# Substitutions in a minibinder against glutamate 5-kinase

The target is glutamate 5-kinase, or possibly one domain of it: MGLREELQADLAEAFNTDLADAVLAFIGEYLGPGVWDPVNETTTAQPATYTGRGVLSRYEDSRIDNINILVGDLRLTALANEVTDTPGVGHKITAPDLMDRAKQVVYLVKSVRADAASATYRIQLRKA

The starting design is a minibinder of 63 residues: DEIVELFEEAFDAMDKYADDPDEFEEYADKKYEKLDEDDEKGRRIIKFAKIFYLRWKVLKNEQ

This is the structural model for those sequences.
Amino acid sequence: MGLREELQADLAEAFNTDLADAVLAFIGEYLGPGVWDPVNETTTAQPATYTGRGVLSRYEDSRIDNINILVGDLRLTALANEVTDTPGVGHKITAPDLMDRAKQVVYLVKSVRADAASATYRIQLRKA
Amino acid sequence: DEIVELFEEAFDAMDKYADDPDEFEEYADKKYEKLDEDDEKGRRIIKFAKIFYLRWKVLKNEQ
């Protein structure tokens, strides 16, 4: 097993055990490239969806600069090998509310960062 | 809640101390010392972070 796969397995174990109560499922969505319809002479955007699981947290106050990271922004740390597509800026992510898992909230993706091992995506979310 | 904060802080520390492994180790040791005696989840998270940091540094250097 390679080093990257070992990191992914250790992280998944943490999500299944120590973090299990905080792990949530999410759905991402975006509009893909348009498809030309020559009959109607229109271009139709192609919606795409994907799924994953991760943990939500608030940014530490020292990270909030009110320029790039605003008060109320959340970080979603997701297992990269379980996300079924690549998250991107401008995508919508629907996930439980941080304080009430019974409520689903739509967030806009403001930034996406992967660690060097590509084991996680670190996704900046802002309520839509 | 507290365990998620510890997890996220550990990942932030890896970025903060990416070029200073002695500072990362000091951070990790301090966090470990502050954990309650019976906080096995917190101990596992810190152990995970130390192992992840070493592997992450190797992969980063391979670029």

All structures and binding effects here are computed estimates that await experimental confirmation.

The binder meets the target with helices 1 and 3. On helix 1, I3, V4, F7 and F11 cover a largely nonpolar patch formed by target L11, F15, L19, V55 and T120. Beside them, the binder's acidic E8, D12 and D15 pair with a group of target arginines: R63, R75, R113 and R122.

Helix 3 runs from binder R44, which forms a salt bridge with target D18, to binder V58 and L59, which lie against target L3. Between them, binder R55 rests on target L3 and L7 and pairs with target E6 and D10. Each step modifies the parent, meaning the best design so far.

Step 1. The combination of V4Y, F7Y and D12W appears to impair predicted binding to the target. In the parent, V4 touches target V55, F7 sits among target L11, F15 and L19, and D12 pairs with target arginines. The variant cannot be placed reliably, so crowding and loss of charge are only plausible explanations. The parent is kept.

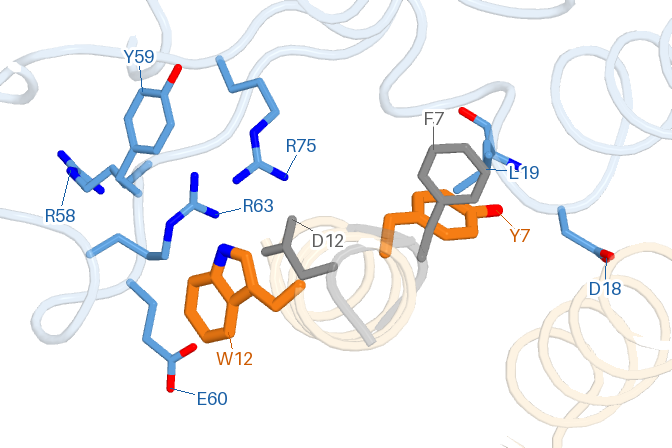
F7Y and D12W are laid onto the parent's pose near target L19, R63 and R75, with old side chains gray, new ones orange and target residues blue. Each close-up shows one of several predicted models, with close polar atoms joined by dashes; some don't hold up in repeat predictions, and the text doesn't count them.

Step 2. The E8I and R55M variant is predicted to leave this binder about as able to bind the target. Binder I8 lies against target V55 and S57, giving up salt bridges to target R75 and R122 and a hydrogen bond to T77. Binder M55 keeps contact with target L7 but cannot pair with E6 or D10, and the binder shifts. The two effects could be small or could cancel. The parent stays.

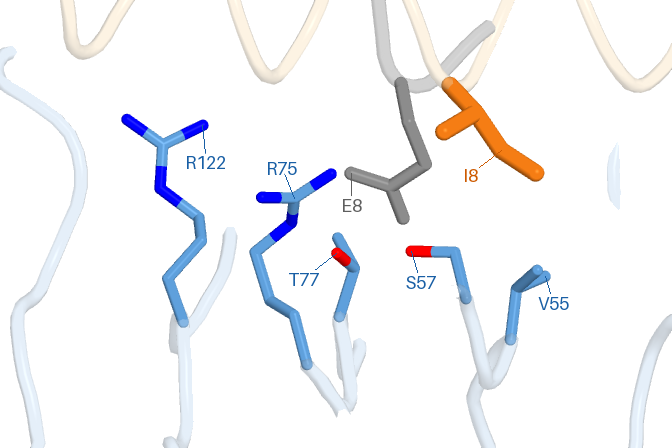
E8I is shown with target V55, S57, R75, T77 and R122.

Step 3. Note that F7L with F48W is expected to weaken the complex. Both parent phenylalanines touch target L11, with F7 also reaching target F15 and L19, and F48 reaching target D10. Leucine may underfill its site or tryptophan overfill its own, but there is no dependable model of the complex to decide. Neither is kept.

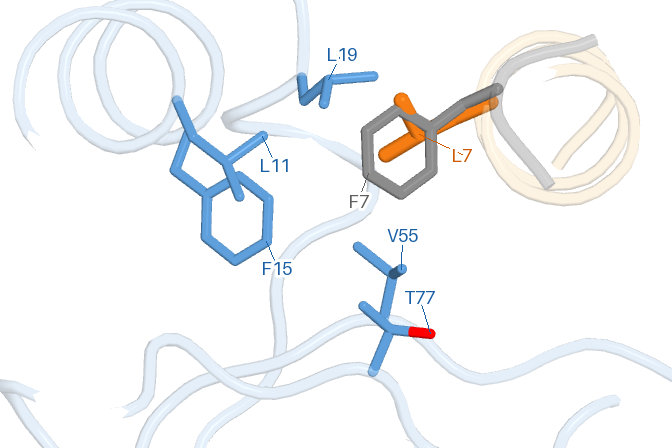
F7L is shown with target L11, F15, L19 and V55.

Step 4. D15E with W56Y appears to have little effect on predicted binding. Both are conservative: glutamate could preserve the salt bridge to target R113, and tyrosine could still offer a ring to target A116. The variant's placement is too uncertain to confirm either contact, and the parent is retained.

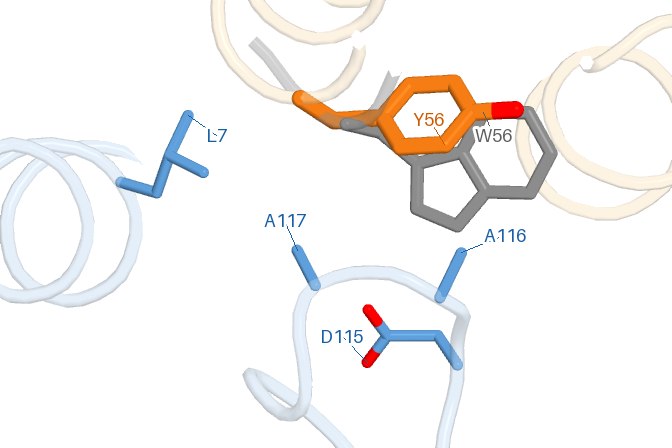
W56Y is shown with target L7, D115, A116 and A117.

Step 5. The R55M variant is predicted to leave this binder better able to bind the target. Methionine gives up the salt bridges to target E6 and D10 and settles against target L7, D115 and A117. The binder shifts, so that its K47 pairs with target E13 and D18 and its F48 moves onto target L19. A flexible nonpolar side chain seems to suit this site, and comparison with step 2 suggests that E8I cancelled the benefit there. R55M is carried forward.

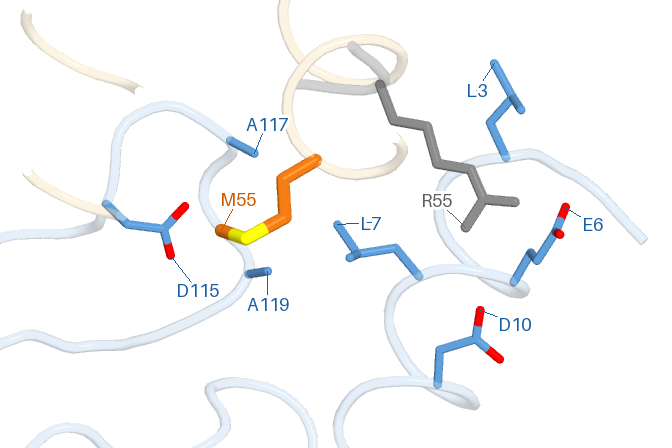
R55M is shown with target E6, L7, D10, D115 and A117.

Step 6. R44I with L59Y is expected to strengthen the complex greatly. Binder I44 still lies against target D18, without arginine's salt bridge and backbone hydrogen bond. Binder Y59 rests on target A116, as leucine does in the parent, and binder D12 regains a salt bridge to target R63. The ring may cover the target loop more fully, but the contacts do not readily explain so large a gain or divide the credit. Both substitutions enter the parent.

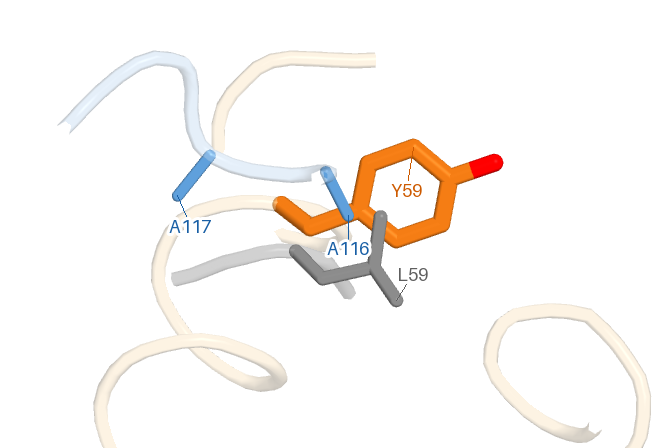
L59Y is shown with target A116 and A117.

Step 7. Together, F11Y, K47Y and F48M appear to impair predicted binding severely. In the parent, F11 contacts target T77, D115, T120 and R122, while F48 covers target D18 and L19. Binder K47 pairs with target E13 and D18 and hydrogen-bonds to T17. Losing that positive charge is one possible cause, though the variant has no trustworthy pose. All three are dropped.

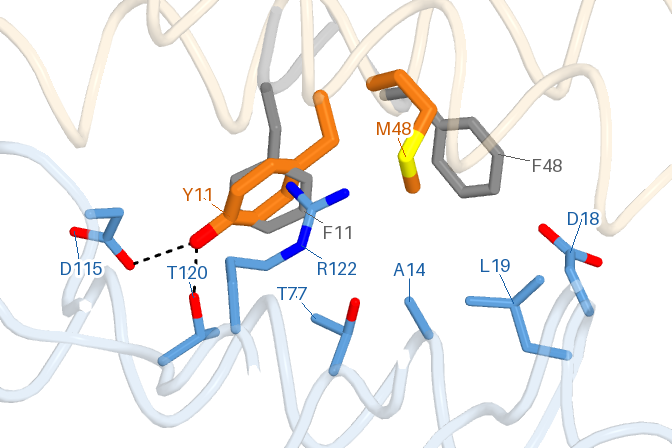
F11Y and F48M are shown with target D18, L19, T77, T120 and R122.

Step 8. The D15N, K47I and I51V variant is predicted to leave this binder far less able to bind the target. It removes the charges that pair with target R113, E13 and D18, and shortens a side chain lying on target D10 and L11. Its own contacts cannot be modelled with confidence. Loss of binder K47 is shared with step 7, which is suggestive but does not isolate it. The parent stands.

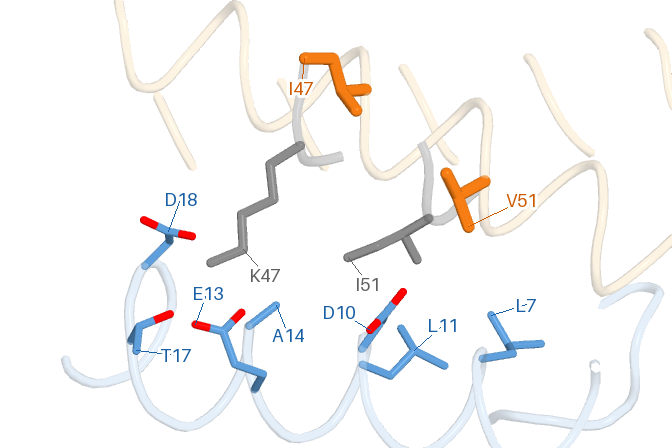
K47I and I51V are laid onto the parent's pose near target D10, L11, E13 and D18.

Step 9. Note that V4R with E62R is expected to weaken the complex greatly. The arginine at binder position 4 keeps contact with target V55 and adds A22 and S57. At binder position 62, a salt bridge to target R4 gives way to two neighbouring positive charges, alongside a new hydrogen bond to target S118. Repulsion there, or a charge placed against nonpolar target V55, may outweigh the added contacts. Neither is kept.

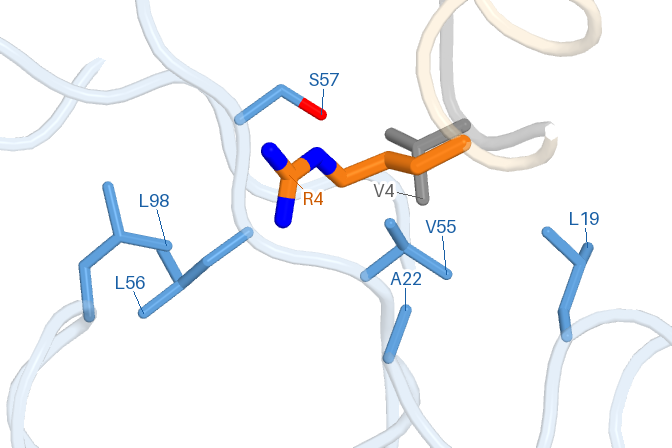
V4R is shown with target A22, V55 and S57.

Step 10. E8L, L54R and E62D together appear to impair predicted binding severely. Binder R54 gains salt bridges to target E6 and D10, and binder D62 still pairs with target R4. Binder L8, however, merely touches target T77, where glutamate hydrogen-bonds to it and pairs with target R75 and R122. Losing that network is the likeliest cost. The parent is unchanged.

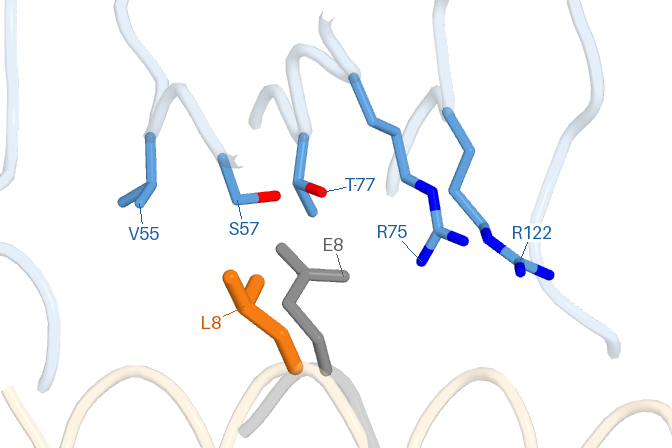
E8L is shown with target R75, T77 and R122.

Step 11. The I44Q and E62Q variant is predicted to leave this binder less able to bind the target. Binder Q44 exchanges packing against target D18 for a hydrogen bond, while neutral Q62 loses the salt bridge to target R4 and only grazes the surface. As in step 9, an acid seems useful at position 62, although either substitution could be responsible. Both are set aside.

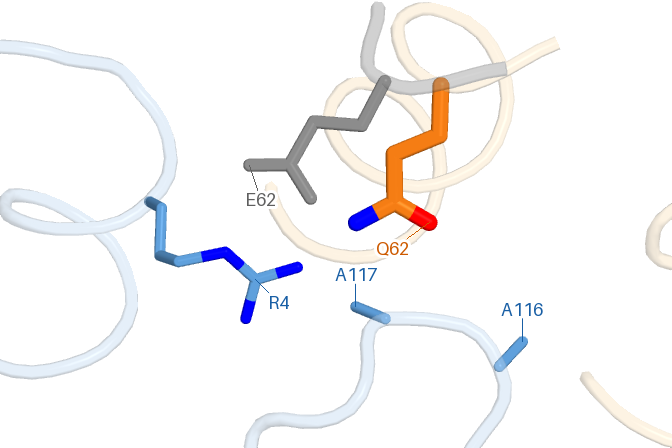
E62Q is shown with target R4, A116 and A117.

Step 12. D1N, F11I and M14S together are expected to strengthen the complex. Binder position 1 remains at the fringe, near target A22. Binder I11 keeps only target R122 among phenylalanine's partners, and binder S14 largely withdraws from target A116. Elsewhere, binder F7 gains target V55 and binder D12 trades target R63 for R75, but binder D15 leaves target R113 and approaches the like-charged target D115. These mixed changes do not clearly explain the gain. All three substitutions are carried forward.

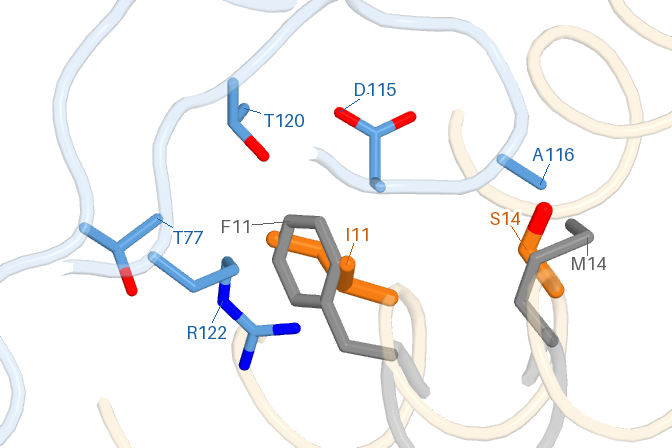
F11I and M14S are shown with target T77, D115, A116 and R122.

Step 13. E37P appears to have essentially no effect on predicted binding. Neither residue at this binder loop position makes a lasting target contact. Binder D12 loses its salt bridge to target R75 without evident cost. The parent keeps E37.

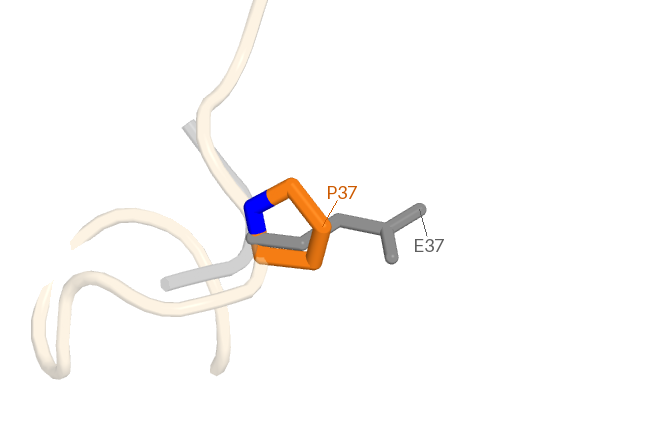
E37P is shown with no target residue close enough to draw.

Step 14. The D15E and L35I variant is predicted to leave this binder better able to bind the target. In the parent, D15 hydrogen-bonds to the backbone of target A116 but sits against acidic target D115. Glutamate, one methylene longer, restores the salt bridge to target R113. This may explain the contrast with step 4, whose parent already has that bridge. Binder position 35 stays clear of the target, though an indirect contribution is possible. Both join the parent.

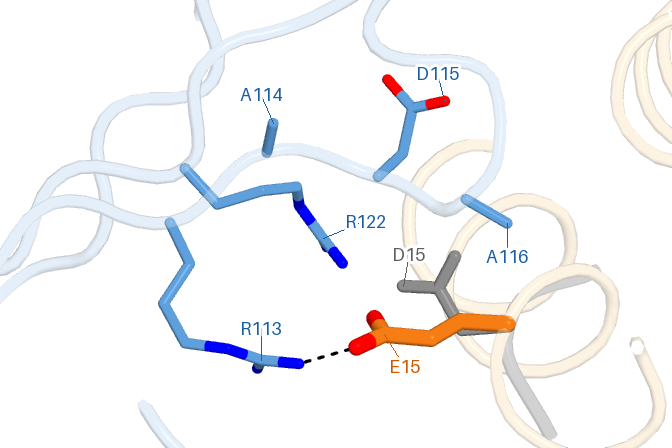
D15E is shown with target R113, D115 and A116.

Step 15. Note that I45H with N61A is expected to weaken the complex. Binder N61 lies against target L3, which alanine scarcely reaches. Binder position 45 has no stable target contact with either residue, but histidine might disturb the binder's own packing. The salt bridge from binder D12 to target R75 also disappears. Neither is kept.

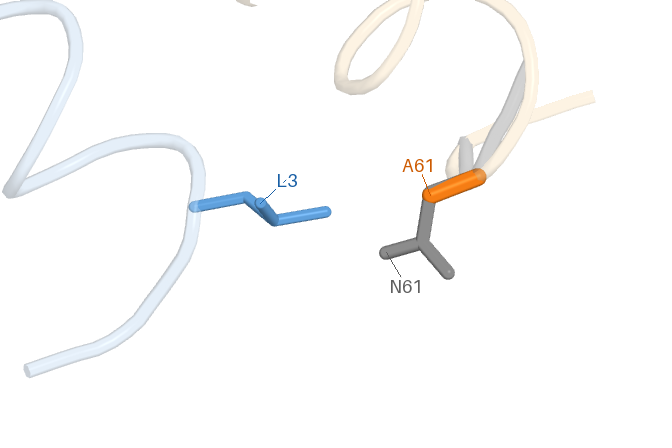
N61A is shown with target L3.

Step 16. E8M with Y32T appears to impair predicted binding severely. Methionine touches target T77 but loses the hydrogen bond to it and the salt bridges to target R75 and R122. Binder position 32, on helix 2, does not engage the target, so any effect there would be indirect. The parent is retained.

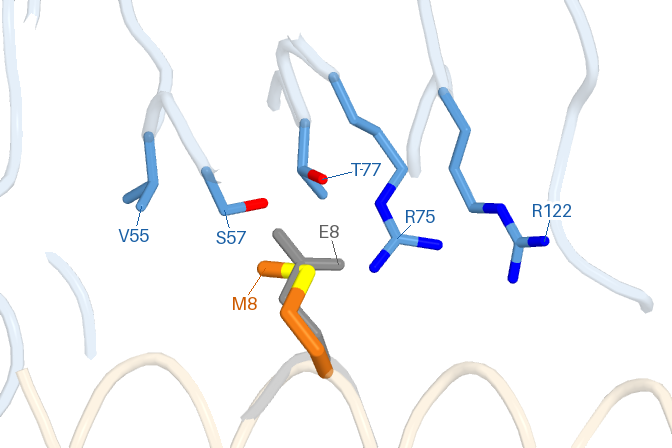
E8M is shown with target R75, T77 and R122.

Step 17. The E8M and Y32V variant is predicted to leave this binder far less able to bind the target. Binder M8 again replaces the polar network with simple contact at target T77, and binder V32 stays off the interface. Together with steps 2, 5 and 10, this points to the loss of E8, although removing Y32 may also matter. The parent stays.

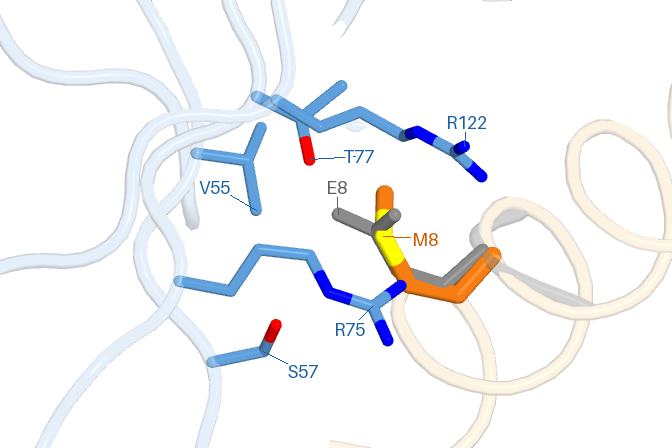
E8M is shown with target V55, S57, R75, T77 and R122.

The best design overall comes from step 14 and carries D1N, F11I, M14S, D15E, L35I, R44I, R55M and L59Y. It is predicted to bind far better than the starting design, and its interface is modelled with confidence.

Final sequence: NEIVELFEEAIDASEKYADDPDEFEEYADKKYEKIDEDDEKGRIIIKFAKIFYLMWKVYKNEQ

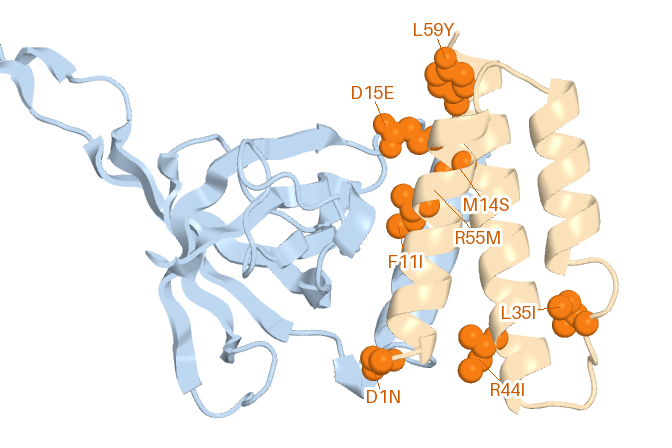
The final complex is shown with the target pale blue, the binder pale orange and the side chains that differ from the start as orange spheres.

On binder helix 1, the predictions favor acids facing the target's arginines: E8 and D12 toward target R75 and R122, and E15 reaching target R113. Next to these, they favor nonpolar I3, V4 and F7 over the patch formed by target L11, F15, L19 and V55. Binder position 11 need not be aromatic.

On helix 3, they favor a largely hydrophobic face, with I44 against target D18, F48 on target L19, I51 on target L11, M55 between target L7 and A117, and Y59 on target A116. Complementary charges flank it, with binder K47 at target D18 and binder E62 at target R4. Of the retained substitutions, only R55M has its benefit isolated.

The predictions argue most consistently against a hydrophobic residue at binder position 8. They also disfavor combinations that remove the charge at 47 or 62 or replace F7. Extra salt bridges alone are a poor guide, since the binder gives up those of R44 and R55 in steps that improve predicted binding.